# A minibinder for a Machinavirus virion structural protein

The target was a virion structural protein, possibly a single domain of it, from an unclassified Machinavirus. Its binding site was a helical surface of mixed nonpolar, polar and charged residues.

Target sequence: METNEVLASVTAERDDLDAKLIALSDYRNGSDFNALPEKQQALLLMQLNAMTLYLDVLNMRIDEMEPEAAPPEE

Starting binder, 87 residues: NILEINIKALKFIAEFLKANGDDEEIIRKIEDVIERAEKALEEIEESEDSDEEKEEKIIRAVIESNNEVVDLLMELLKEKRRRRRNQ

Here is the predicted structure of the unmutated complex.
């Protein structure tokens, strides 16, 4: 797999994860979250933090793969 | 137990953010949460509570710790998204 294809794949993964994280965060802010069994609440909060770390690592991977010092302008 | 796992995860997050040069105020708040979670774990483990009562307290301690941290991380993530779009 060439570096450009890996970058595109990781970027798609990052965008997908970000959308899921936003949706889960919105769910956590709603009343349905508070109705969950407390253990499920705890696990969901742990999941949010894990997803956020994962997202941050994906962004770092993307930054390392992108061309240095020259983000292209369209 | 899940509080032990959570404490390790929060410590890793705090160290990760430090290594990236992220907002020191947010990092300090996370470290305060970790310290309180560590004290709670110690108190739960040393208590004469039943195993079931200890498990309930462990679960609630995770909820309390992570309610704060989730909010802090979401705000940090929003700022990183804004900077990515602007640069």
């Amino acid at each position: 797999m060439e570096t450009n294809e890996v970058l595109a794949s990781v970027t798609a993964e990052r965008d997908d994860l970000d959308a899921k994280l936003i949706a889960l965060s919105d769910y956590r802010n709603g009343s349905d979250f508070n109705a969950l069994p407390e253990k499920q609440q705890a696990l969901l909060l742990m999941q949010l933090n894990a997803m956020t770390l994962y997202l941050d690592v994906l962004n770092m991977r993307i930054d390392e793969m992108e061309p240095e010092a020259a983000p292209p302008e369209e | 137990n899940i509080l032990e796992i959570n404490i390790k995860a929060l410590k890793f997050i705090a160290e990760f953010l430090k290594a990236n040069g992220d907002d020191e105020e947010i990092i300090r708040k996370i470290e305060d949460v970790i310290e309180r979670a560590e004290k709670a774990l110690e108190e739960i483990e040393e208590s004469e509570d039943s195993d079931e009562e200890k498990e309930e307290k462990i679960i609630r301690a995770v909820i309390e710790s992570n309610n704060e941290v989730v909010d802090l991380l979401m705000e940090l993530l929003k700022e990183k998204r804004r900077r990515r779009r602007n640069q």

All structures and binding outcomes were computed, and none was tested experimentally. Each step mutated the binder and was compared with the best design so far.

## Helices 1 and 3 across the site

Step 1 changed I to V at position 2, R to N at 60 and V to N at 62. I2 had grazed target A42 and M46, V62 had packed against both, and R60 had paired with target E38. The mutations were predicted to hurt binding. Binder V2 and I5 met target M46, but N62 lost it and the salt bridge disappeared, both plausible costs.

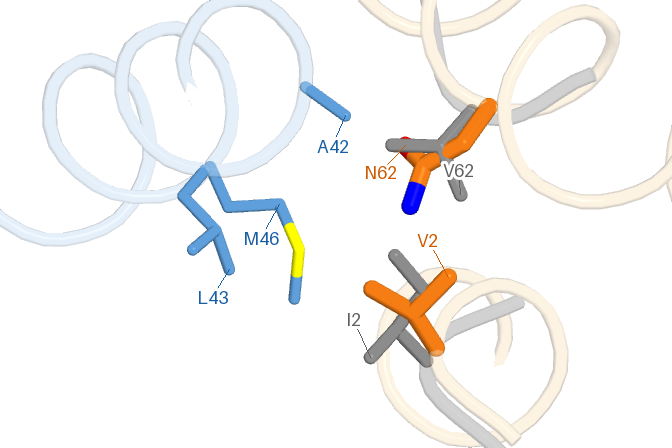
V62N and I2V near target A42, L43 and M46, with old side chains gray, new ones orange and target residues blue. In every panel, a dashed line is a polar contact in that particular model; the text goes by what most predictions agree on, which may be fewer bonds.

Step 2 changed F to A at position 12, F to I at 16 and E to F at 55. Both phenylalanines had covered target L53, F16 also reaching target D56, V57 and M60; E55 had paired with target K39. Modelling suggested a less potent binder. A12 scarcely reached the target, I16 lost target V57 and M60, and F55 met target K39 without pairing. Reduced nonpolar coverage probably contributed.

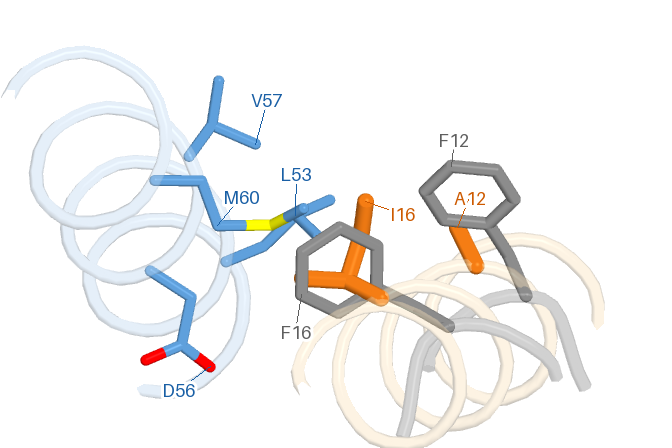
F16I and F12A near target L53, D56, V57 and M60.

Step 3 changed N to Y at position 6, L to Q at 10 and L to F at 77. The originals had touched target M46, N49 (faintly) and L55, respectively. The variant was predicted to underperform. Q10 hydrogen-bonded to target N49 and F77 added target T52 and D56, but Y6 only grazed the surface, perhaps fitting poorly.

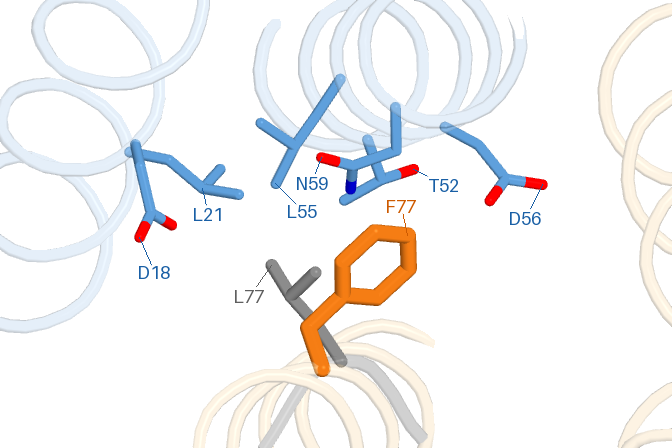
L77F near target D18, L21, T52, L55, D56 and N59.

## Along helix 3

Step 4 changed V to N at position 69, L to A at 73 and R to H at 81. V69 had grazed target N49, L73 had covered target N49 and T52, and R81 had paired with target D18. Predicted binding was far looser. No reliable complex emerged, possibly because packing and a salt bridge were removed together.

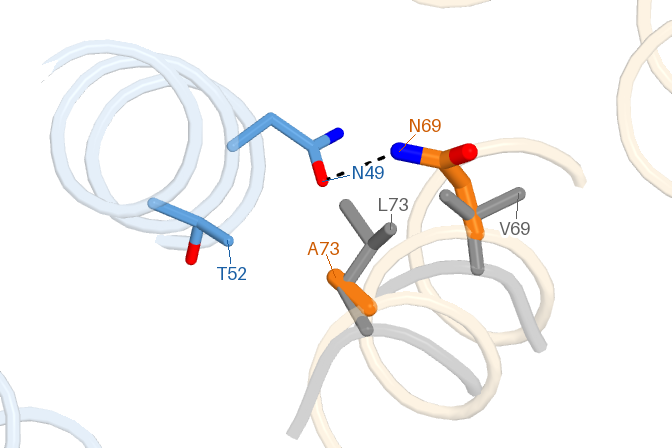
L73A and V69N near target N49 and T52.

Step 5 changed N to W at position 67, V to T at 69 and D to E at 71. N67 had hydrogen-bonded to target R28, D71 had paired with it, and V69 had skimmed target N49. The variant showed poorer computed binding. E71 kept the salt bridge, T69 packed against target N49, and W67 lay against target R28, F33 and L45. The lost hydrogen bonds at 67 may have outweighed this packing.

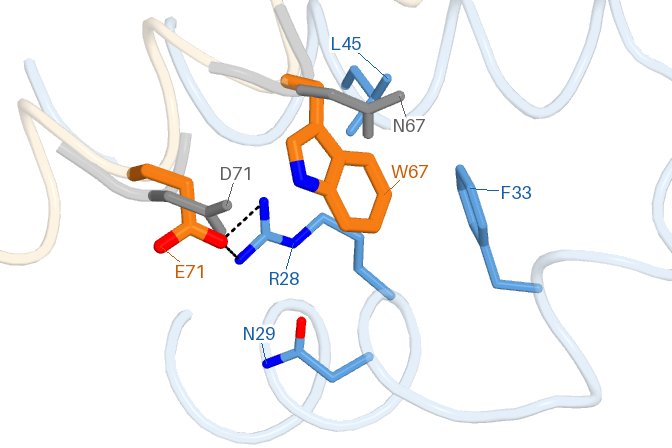
N67W and D71E near target R28, N29, F33 and L45.

Step 6 changed I to N at position 59, which had rested on target E38 and K39. Predicted binding hardly changed. Asparagine kept both contacts, suggesting that this charged patch tolerated a polar neighbor.

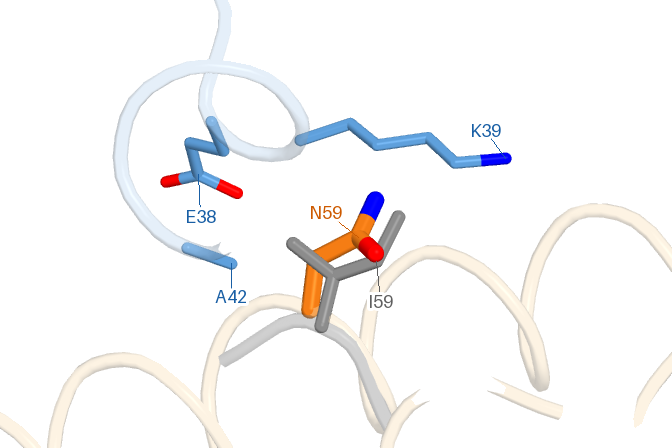
I59N near target E38, K39 and A42.

## Around target L45, M46 and N49

Step 7 changed N to W at position 66, which had contacted target L45. This was predicted to hurt binding severely. The binder could not be placed reliably, and the large indole probably crowded the center of the interface.

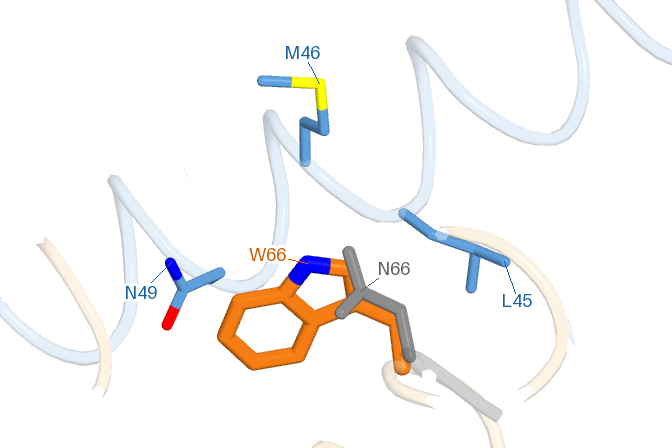
N66W near target L45, M46 and N49.

Step 8 changed L to Y at position 10, which had brushed target N49. The binder was expected to be less potent. Y10 made no lasting target contact; binder N66 gained hydrogen bonds to target N49, while binder F16 and V70 lost some packing. The effect was probably indirect.

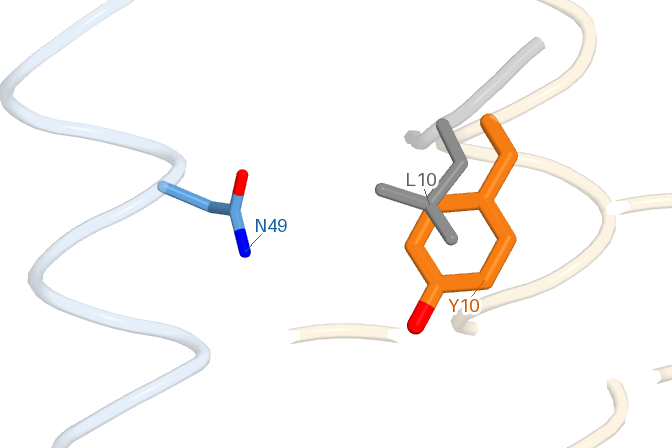
L10Y near target N49.

Step 9 changed V to S at position 70, which had sat against target R28, L45 and L48. The variant underperformed in the prediction. Its binding arrangement was uncertain, but a small polar serine would plausibly cover the two leucines poorly.

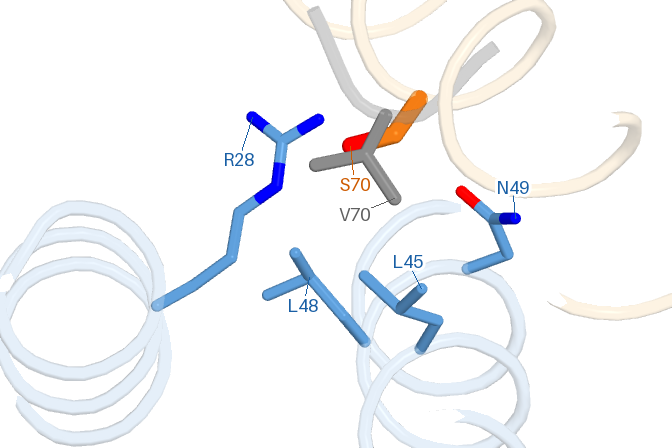
V70S near target R28, L45, L48 and N49.

Step 10 changed F to I at position 12, V to W at 62 and V to Y at 70. F12 had touched target L53, V62 target A42 and M46, and V70 target R28, L45 and L48. Modelled binding was looser. No dependable placement emerged; the aromatic rings may have overfilled spaces suited to valine.

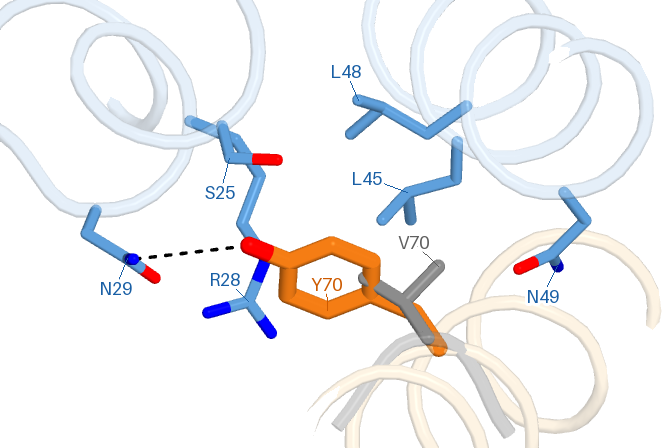
V70Y near target S25, R28, N29, L45, L48 and N49.

## The ends of helix 3 and the face of helix 1

Step 11 changed I to M at position 59, L to F at 77 and R to L at 81. I59 had touched target E38 and K39, L77 target L55, and R81 target D18. The variant showed poorer predicted binding. M59 kept only target K39, F77 shifted to target T52 and D56, and L81 lost the salt bridge, a possible contributor.

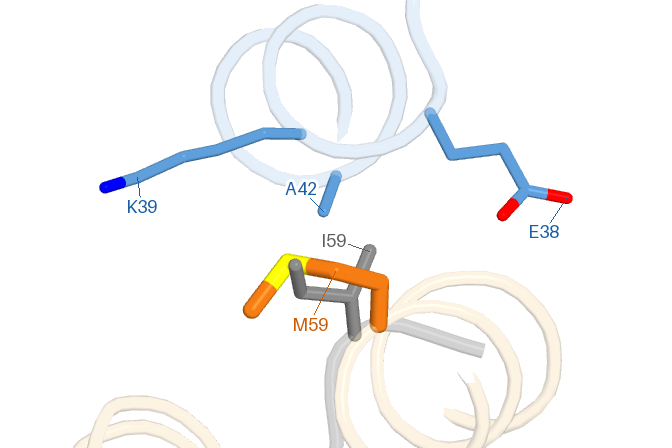
I59M near target E38, K39 and A42.

Step 12, still from the starting design, changed N to S at position 6, which had contacted target M46. This was predicted to help binding greatly and was carried forward. S6 kept that contact, binder N66 gained packing on target M46 and a backbone hydrogen bond with target N49, and binder I13 also reached that asparagine. Although binder E55 lost its salt bridge, the smaller serine may have let the helices seat better.

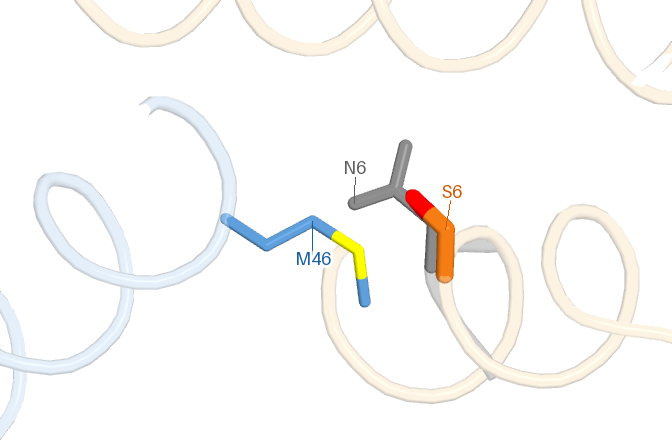
N6S near target M46.

Step 13 changed I to T at position 59, R to P at 60 and K to I at 80. I59 had touched target E38 and K39, while R60 and K80 had paired with target E38 and D56, respectively. Predicted potency fell. T59 kept only target E38 and both salt bridges vanished, although binder E55 regained its own. Proline may also have disturbed helix 3.

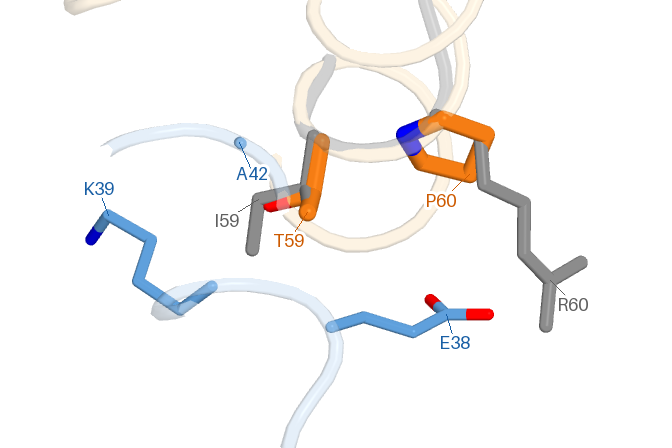
I59T and R60P near target E38, K39 and A42.

## Around target R28, L53 and D56

Step 14 changed I to A at position 5, L to Y at 17 and N to S at 67. I5 had lacked stable target contact, L17 had grazed target D56, and N67 had engaged target R28 and L45. The variant was predicted to outperform the best design so far, and all three mutations were kept. A5 remained uninvolved, and S67 preserved the hydrogen bonds and packing. Y17 packed against target L53 and D56, hydrogen-bonding to the latter, while binder D22 no longer lay near that like charge. Tyrosine was a plausible contributor, but was never tested alone.

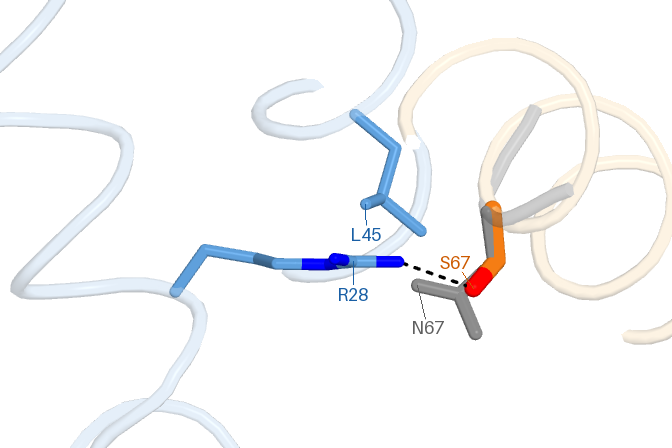
N67S near target R28 and L45.

Step 15 changed I to N at position 13, F to L at 16 and R to S at 84. I13 had touched target N49, and F16 target L53, V57 and M60. R84, though near the like-charged target R14, had contacted target N59 and paired with target D63. The variant showed poorer modelled binding. N13 moved to target L53, L16 lost target V57, S84 disengaged, and binder K80 lost its salt bridge. Reduced packing and charge pairing probably both mattered.

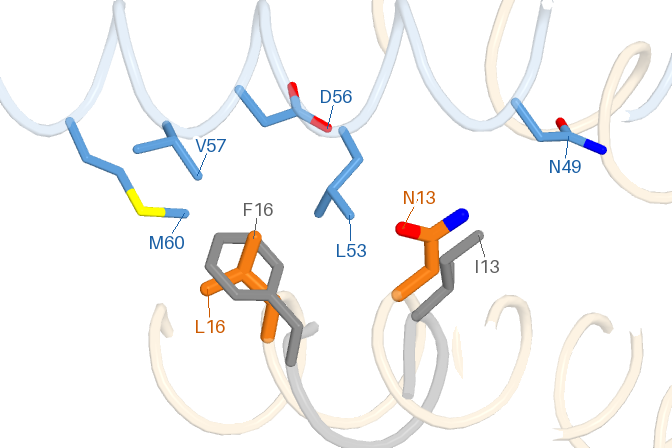
F16L and I13N near target N49, L53, D56, V57 and M60.

Step 16 changed A to L at position 9, E to K at 64 and L to R at 77. Of these, only L77 had made steady contact, with target L55. Predicted binding was about the same, and the mutations were not kept. L9 reached target M46, K64 stayed uninvolved, and R77 replaced binder R81 as the partner of target D18. With binder V70 and M74 losing packing, gains and losses may have cancelled.

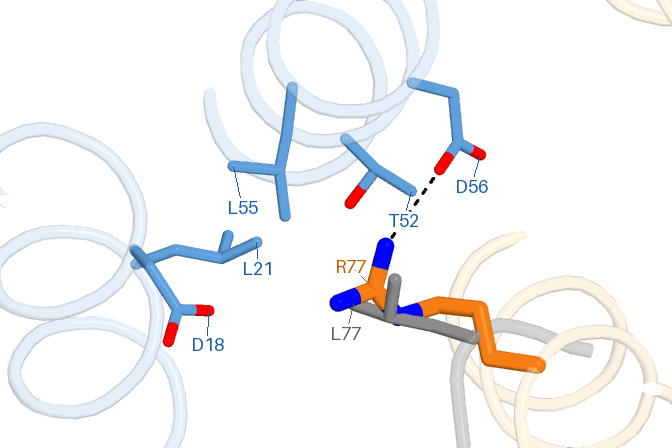
L77R near target D18, L21, T52, L55 and D56.

## The whole interface

The best design came from step 14, carried I5A, N6S, L17Y and N67S, and was predicted to bind far better than the start, with a confidently modelled interface.

Final sequence: NILEASIKALKFIAEFYKANGDDEEIIRKIEDVIERAEKALEEIEESEDSDEEKEEKIIRAVIESNSEVVDLLMELLKEKRRRRRNQ

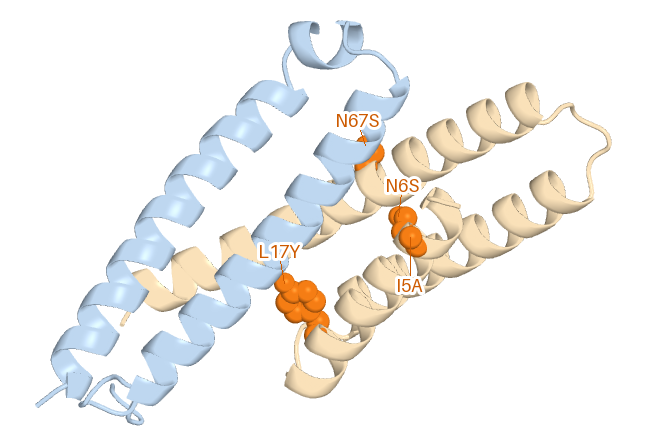
The final complex, with the target pale blue, the binder pale orange and side chains differing from the start as orange spheres.

On binder helix 1, the predictions favored a small serine at position 6, beside target M46. Combined mutations also pointed to aromatics at 12, 16 and 17 over target L53, with tyrosine at 17 hydrogen-bonding to target D56.

On helix 3, they favored a compact center: nonpolar V62, I63, V70 and L73 around N66, which hydrogen-bonded to target N49, and a small hydrogen-bonding residue at 67 facing target R28. Binder R60, D71, K80, R81 and R84 supplied complementary charges to target E38, R28, D56, D18 and D63, respectively, while position 59 tolerated asparagine. The predictions argued against bulky aromatics at binder positions 10 and 66, serine at 70 and, less directly, shrinking the phenylalanines or removing these salt bridges without replacement.